# Mutating a helical minibinder against a bacterial Nif11 domain-containing protein

The target was a bacterial Nif11 domain-containing protein, or possibly one domain of it: MFMSKASVIDFFRACHSDTKLLEKFEQKNLPEVIFHAKSLGYSFNGEELAEVIGGMETQIITERMGEAIGANSSLWRKMWGKSRLHYVVEELFQAFSEAELKQFLN

The starting binder was a 78-residue minibinder: DDDSGDRFIRFLARLLRKAYRDIIEFEEQDPSEAELEKYEEQVIEPAIREVRAYALRNGSVDDELVERFIELFERFLQ

Predicted complex (target, then binder):
């Protein structure tokens, strides 16, 4: 049962397909994302969120080096304000097919 | 087939997951922007040092991969 990490992926998929949802979360820090995503039915904790994001970023760095990273911002303060969830959804999550996303559920 | 490459990838994954976990925990304390910038330096600078140290200890690690990882982390400091 991998419902919790699957909820992270489901949330990112929803944000990717619904620009207004993404905009609603764009200015939130990660704890706020966890809290408000839960109220929308996406239940995950900080460990699960960190593991999925970290996994995706590691895979991009090691498998798709250069071009994907060169255009990207990070999740940190100067990249966190406007771009935090946007970066995760539009540059990390988007880079993976549904089959590839399964690697992050383990 | 390069076991040192696989070990480096696992090391990077551990570092990134820890960094995101630490940031989430710190943000739960509702820090100011100045506090967050200082904390980022305290997380990022050691992470960069760990990657450089790992590369020095493990000479078969791909130098291009090391530089790309460091470049990513340095963007956090900008």
């Amino acid at each position: 049962m991998f419902m919790s990490k699957a909820s992270v992926i489901d949330f990112f998929r929803a944000c990717h397909s619904d620009t207004k949802l993404l905009e609603k979360f764009e200015q939130k820090n990660l704890p706020e994302v966890i809290f408000h995503a839960k109220s929308l039915g996406y239940s995950f904790n900080g460990e699960e969120l960190a593991e999925v994001i970290g996994g995706m970023e590691t895979q991009i760095i090691t498998e798709r080096m250069g071009e994907a990273i060169g255009a990207n911002s990070s999740l940190w303060r100067k990249m966190w304000g406007k771009s935090r969830l946007h970066y995760v959804v539009e540059e990390l999550f988007q880079a993976f097919s549904e089959a590839e996303l399964k690697q992050f559920l383990n | 087939d390069d076991d040192s490459g696989d070990r480096f990838i696992r090391f990077l994954a551990r570092l990134l997951r820890k960094a995101y976990r630490d940031i989430i925990e710190f943000e739960e304390q509702d820090p100011s922007e100045a506090e967050l910038e200082k904390y980022e330096e305290q997380v990022i600078e050691p992470a960069i040092r760990e990657v450089r140290a790992y590369a020095l200890r493990n000479g078969s690690v791909d130098d291009e991969l090391v530089e790309r990882f460091i470049e990513l982390f340095e963007r956090f400091l900008q």

The site was largely helical. The binder's first helix ran from target T62 and T58, past the acidic E57, E51 and E47, to a patch formed by N29, L30, P31 and R84. Its third helix lay against target E57, I61, T62, M65 and M79. Each design was made from, and compared with, the best one so far, which we will call the reference. All structures and binding effects here were computed, not measured, and may be mistaken.

1. We begin with R75→W, in the binder's third helix, where the arginine rested against target M79. Predicted binding was much weaker, and the starting design remained the reference. The mutant could not be placed reliably on the target, so we can only speculate that a rigid indole fitted less well than a flexible, charged chain.

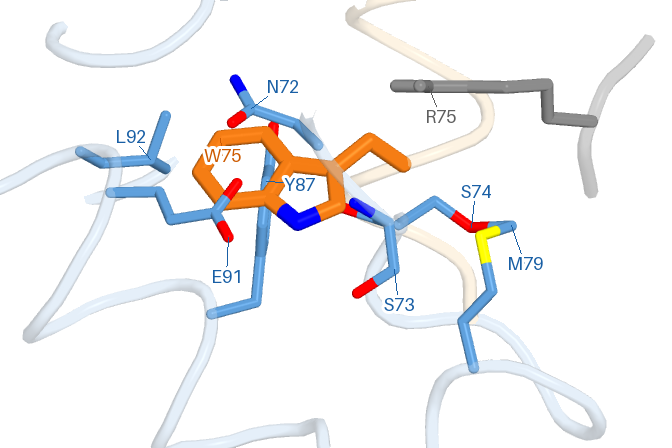
R75→W overlaid on the reference pose near target M79 and Y87, with the old side chain gray, the new one orange and target residues blue. Only one of the repeated predictions is pictured each time, with dashes for its possible hydrogen bonds; the text goes by what most predictions agree on, which may be fewer bonds.

2. This design combined E27→M and E33→Q. Binder E27, in the first helix, touched target N29 and P31, hydrogen-bonded to the L30 backbone and formed a salt bridge with R84. Binder E33, in the second helix, had no lasting contact. The pair reduced predicted binding and was dropped. No dependable pose emerged. Methionine cannot reproduce a carboxylate's polar interactions, which may explain the loss, although the mutations were not separated.

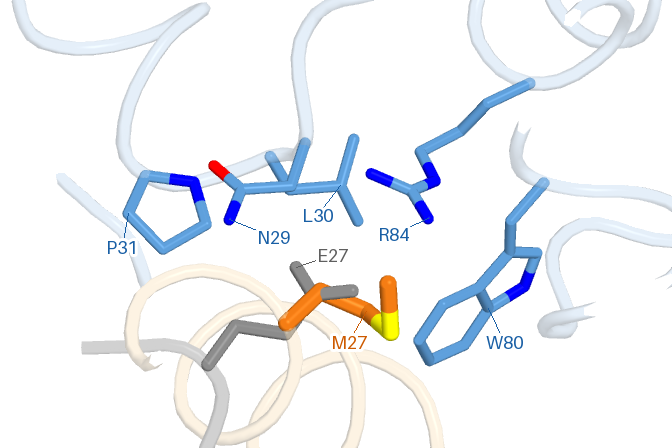
E27→M overlaid on the reference pose, beside target N29, L30, P31 and R84.

3. Next came R75→Y with Q78→M. Binder R75 lay against target M79, while Q78, at the binder's tail, made no persistent contact. Predicted binding was weaker, and neither mutation was kept. The binder's placement was uncertain, leaving no contacts to tell us which change mattered.

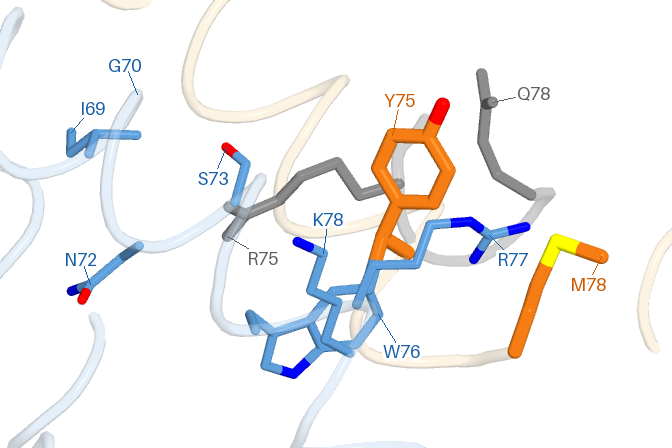
R75→Y and Q78→M, with target I69, S73, W76 and R77.

4. Here E40→A was paired with L72→Y. Binder E40, in the second helix, had no steady partner on the target, and binder L72, in the third, touched target E57 and I61. Predicted binding was much stronger, and this design became the reference, carrying both mutations forward. The binder shifted its position. Its Y72 kept the leucine's contacts, reached target M65 and W76, and hydrogen-bonded to E57 and Y87. Binder A40 settled against target W80, and binder R17 gained salt bridges with target E47 and E51. Tyrosine plausibly suited a site that offered both nonpolar surface and partners for a hydroxyl, while alanine may have let the second helix approach. We cannot credit either alone.

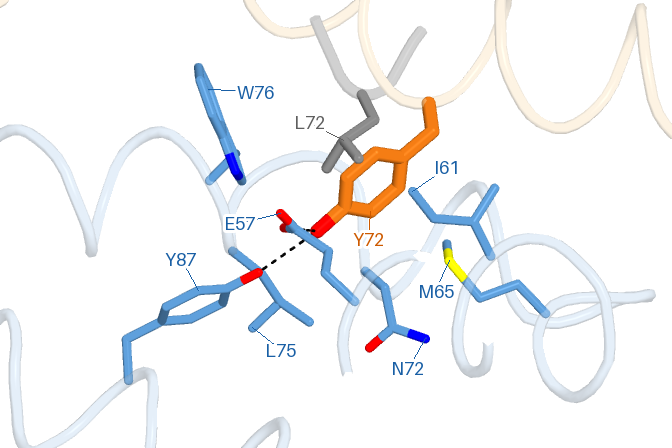
L72→Y among target E57, I61, M65, W76 and Y87.

5. The mutations were L36→F and R75→Y. In the new reference, binder L36 in the second helix touched target W80, and binder R75 lay against target I69 and S73. Predicted binding was reduced, so the reference stood. Binder F36 contacted target W80 and R84, but Y75 only grazed target S74. Salt bridges disappeared from binder R17 to target E47 and E51, and from binder E37 to target R77. The added aromatic surface apparently did not repay those losses.

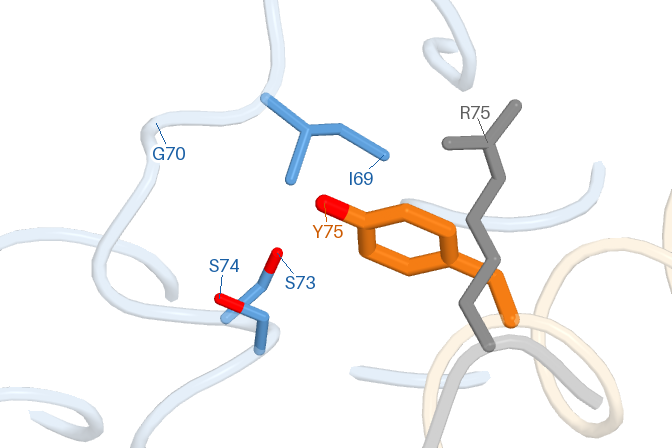
R75→Y beside target I69, G70, S73 and S74.

6. E37→W and A40→Y both changed the second helix, where E37 formed a salt bridge with target R77 and A40 sat against target W80. The result was much weaker predicted binding, and both were discarded. The new rings each touched target W80, and binder W37 also lay against target R77, but the charge pairing was gone. Binder R17 lost its bridge to target E47, and binder Y20 its hydrogen bond to target W76. Bulk on this face may have disturbed the neighboring helix's fit.

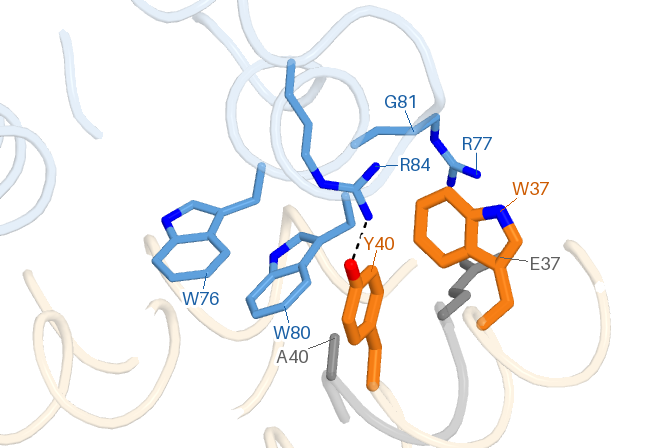
E37→W and A40→Y near target W76, R77 and W80.

7. This design joined E27→Y to F76→Q. Binder E27 bonded to target R84 and the L30 backbone. Binder F76, in the third helix, nestled against target W76, R77 and W80, and its backbone hydrogen-bonded to R77. Predicted binding was greatly reduced, and the reference was retained. There was no trustworthy pose to inspect, but removing a charged anchor and an aromatic contact together was a plausible cause.

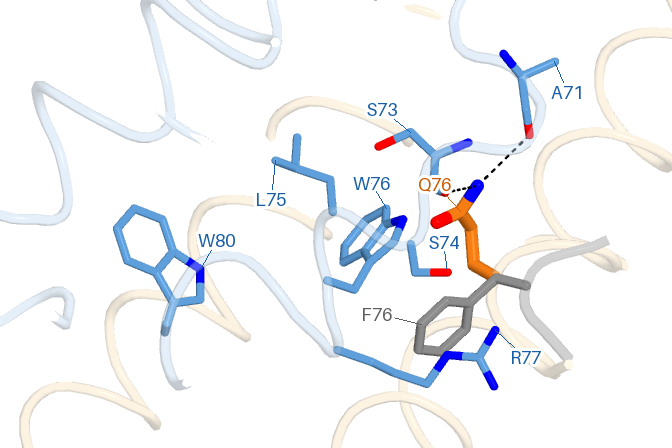
F76→Q, from the paired design, with target W76, R77 and W80.

8. F76→Q was then made alone, replacing the ring that lay against target W76, R77 and W80. Predicted binding was weaker, and phenylalanine stayed. Glutamine kept the backbone bond to target R77, touched W76 and added a hydrogen bond to the W76 backbone, yet it no longer packed against R77 or W80. A new polar bond seemed a poor trade for the ring's broad surface. The milder loss also suggested that E27→Y had contributed in design 7.

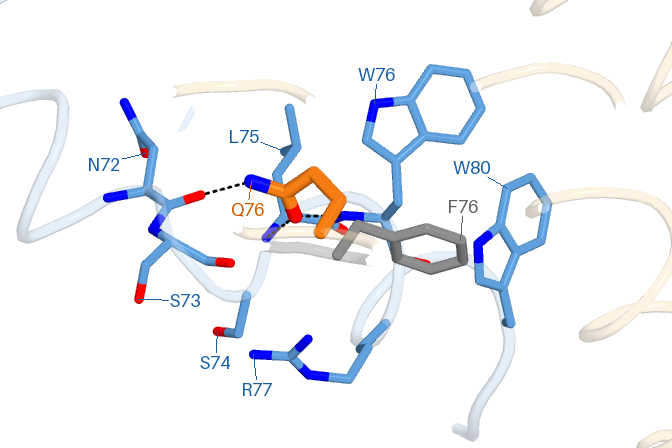
F76→Q as a single mutation, with target W76, R77 and W80.

9. I24→L exchanged one isomer for another in the first helix, where isoleucine touched target L30, P31 and L49. It made predicted binding much weaker and was not kept. Leucine held on to target L30 and L49 but traded P31 for A50, and the whole binder moved. Binder R17 lost its salt bridge with target E47, and binder Y20 its hydrogen bond to target W76. The position of a side chain's branch evidently could matter, perhaps by setting how the helix sat.

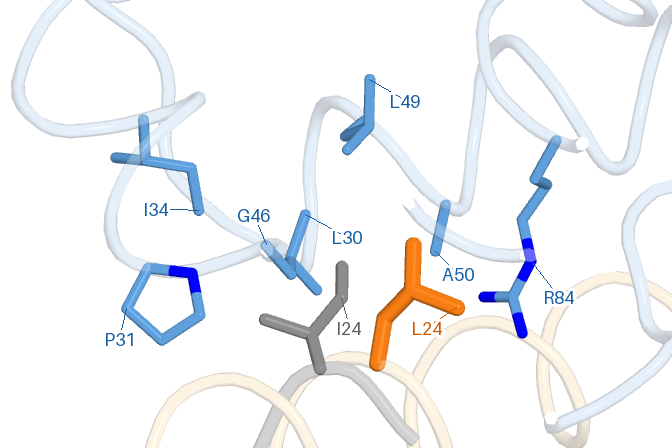
I24→L among target L30, P31, L49 and A50.

10. Also in the first helix were R17→F and E28→V. Binder R17 paired with target E47 and E51 and touched A50, while binder E28 rested on target P31. Predicted binding was sharply reduced, leaving the reference as it was. The complex could not be modelled with confidence. Taking a positive charge away from an acidic patch was a likely cost, though the valine could have contributed too.

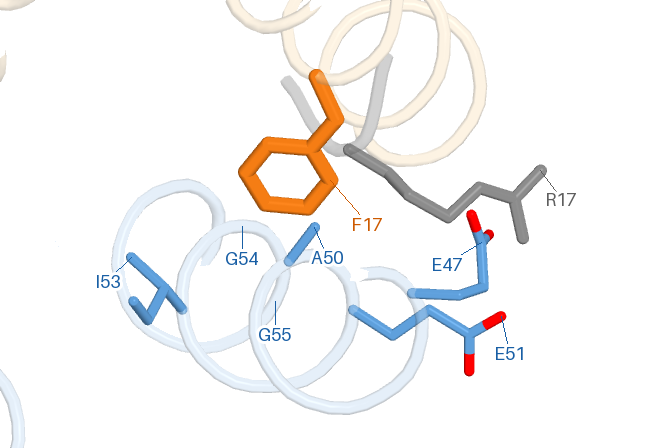
R17→F overlaid on the reference pose, near target E47, A50 and E51.

11. E27→F altered only the glutamate that touched target N29 and P31 and bonded to R84 and the L30 backbone. Much weaker predicted binding followed, and the mutation was set aside. No reliable pose was found, but phenylalanine can supply neither the salt bridge nor the hydrogen bond. Together with the methionine and tyrosine designs, this suggested that the site favored a carboxylate over a larger, uncharged group.

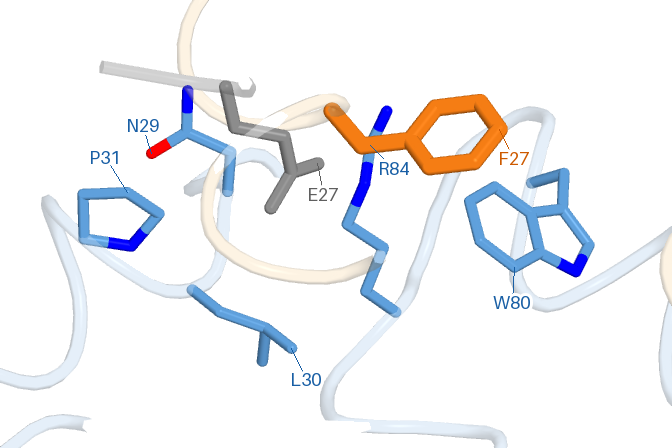
E27→F overlaid on the reference pose, beside target N29, L30, P31 and R84.

12. With I44→A, we turn to a second-helix residue that leaned on target W76. Predicted binding was reduced, and isoleucine was retained. Alanine made no sustained contact with the target, and packing loosened elsewhere, including between binder L16 and target G54. A methyl group was probably too short to reach the tryptophan.

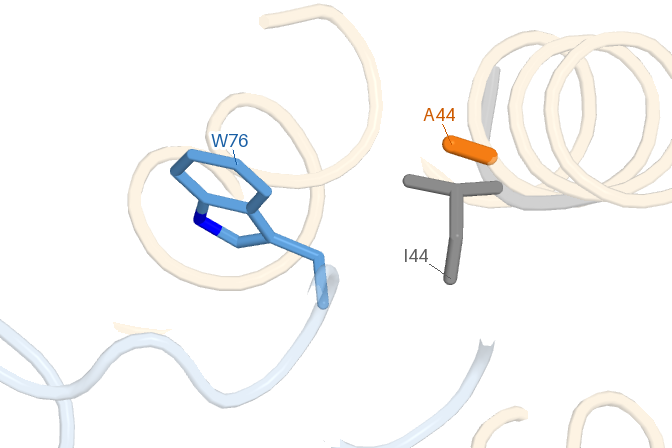
I44→A next to target W76.

13. This design combined I24→L with F73→L. Binder I24 touched target L30, P31 and L49, and binder F73, in the third helix, touched target I61 and W76. Predicted binding was much weaker, and neither change went forward. The binder shifted, with L24 against target L30 and A50 and L73 lacking any steady contact. Since I24→L had been very costly alone, we learn little about the separate effect of F73→L.

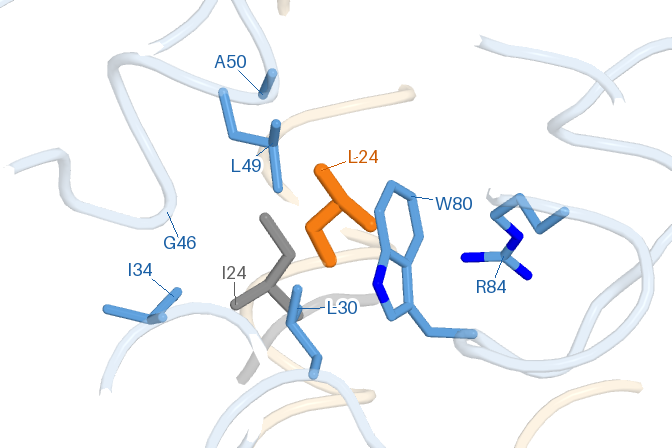
I24→L, from the paired design, near target L30, L49 and A50.

14. F69→V shortened a third-helix side chain that lay against target I61. Predicted binding improved, and this design became the reference, adding V69 to the binder's A40 and Y72. Valine still touched target I61, while binder R68 and F73 ceased to, and binder Y20 lost its hydrogen bond to target W76. These contacts did not explain the gain. Perhaps the smaller side chain eased crowding, but that is conjecture.

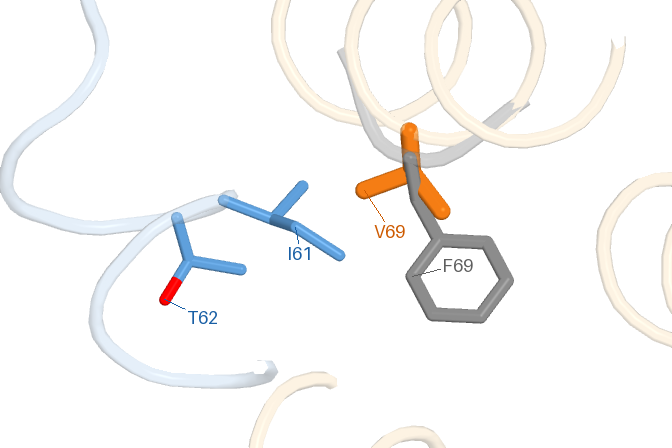
F69→V beside target I61 and T62.

15. Y20→M changed the middle of the first helix's binding face. The tyrosine spanned target A50, I53, G54, E57, M79 and W80 and hydrogen-bonded to E57. Predicted binding was greatly reduced, so tyrosine remained. Methionine preserved much of the nonpolar packing but lost target G54 and E57, and binder R17 lost its bridges to target E47 and E51. The site probably needed the flat ring, its hydroxyl, or both.

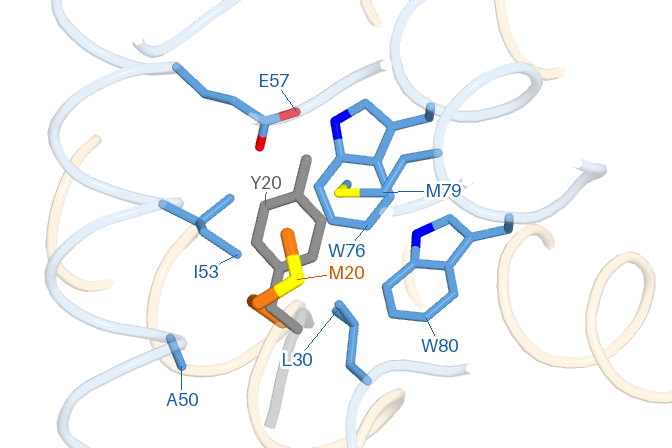
Y20→M among target A50, I53, E57, M79 and W80.

16. One position earlier, A19→G removed a methyl group that touched target W80. Predicted binding was weaker, and the reference did not change. Glycine had no regular contact with the target. Binder F76 also came away from target W80, and binder R68 lost a hydrogen bond to the target's T62 backbone. Both the missing packing and glycine's low preference for helices could have played a part.

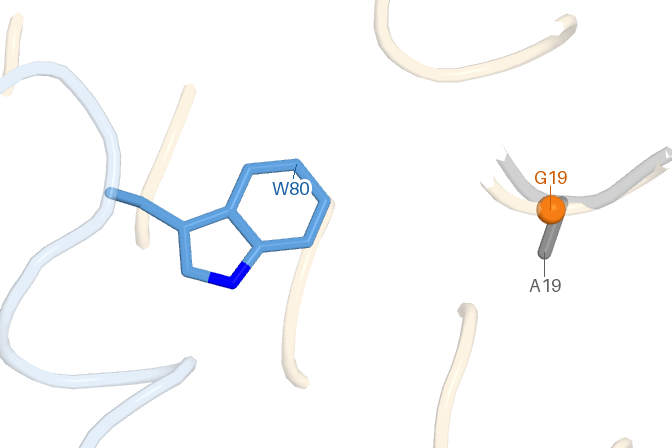
A19→G next to target W80.

17. L12→M was combined with Y72→H. Binder L12, in the first helix, touched target T58. Binder Y72 hydrogen-bonded to target E57 and Y87 and lay against I61, M65, I69 and W76. The pair gave much weaker predicted binding and was dropped. Binder M12 now touched target T62. Histidine kept the bond to target E57 and the contact with I61, but lost the tyrosine's other partners. Its shorter reach was a plausible cause, although neither mutation was tested alone.

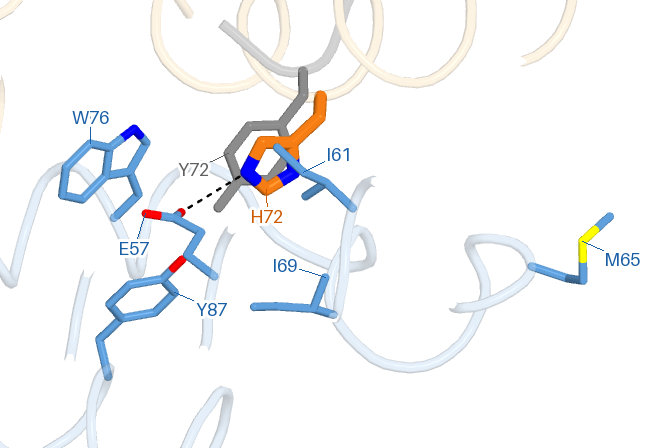
Y72→H among target E57, I61, M65, I69, W76 and Y87.

The best overall was design 14, carrying E40→A, F69→V and L72→Y. Its interface was modelled with confidence, and its predicted binding was much stronger than that of the start.

Its sequence was: DDDSGDRFIRFLARLLRKAYRDIIEFEEQDPSEAELEKYAEQVIEPAIREVRAYALRNGSVDDELVERVIEYFERFLQ

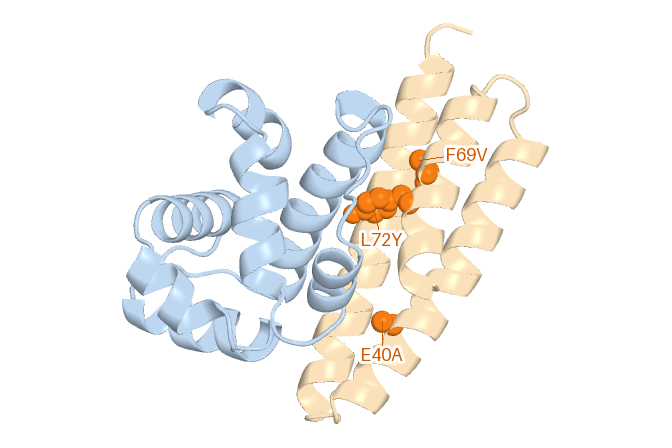
The whole final complex, with the target pale blue, the binder pale orange and the side chains from E40→A, F69→V and L72→Y as orange spheres.

So what did this target want from a binder? Along the first helix, the predictions favored tyrosine at 20, packing broadly and bonding to target E57, and isoleucine at 24, fitted against target L30 and P31. They favored matching charges on either side: glutamate at 27 for target R84 and the L30 backbone and, on less direct evidence, arginine at 17 for target E47 and E51.

Around target W76 and W80, the predictions favored a mixture of nonpolar sizes on the binder, with alanine at 19, isoleucine at 44 and phenylalanine at 76. Alanine at 40 and tyrosine at 72 were favored as a pair, the tyrosine linking target E57 and Y87. At binder position 69, compact valine was preferred to phenylalanine against target I61.

The predictions argued against trading the binder's salt-bridging residues for hydrophobic ones, shrinking positions 19 or 44, and replacing isoleucine with leucine at 24. Designs with aromatic rings at binder positions 36, 37, 40 or 75 also lost ground, though only tryptophan at 75 was tested alone. Overall, they favored side chains matched in shape and polarity to their own patch of the target over added hydrophobic bulk.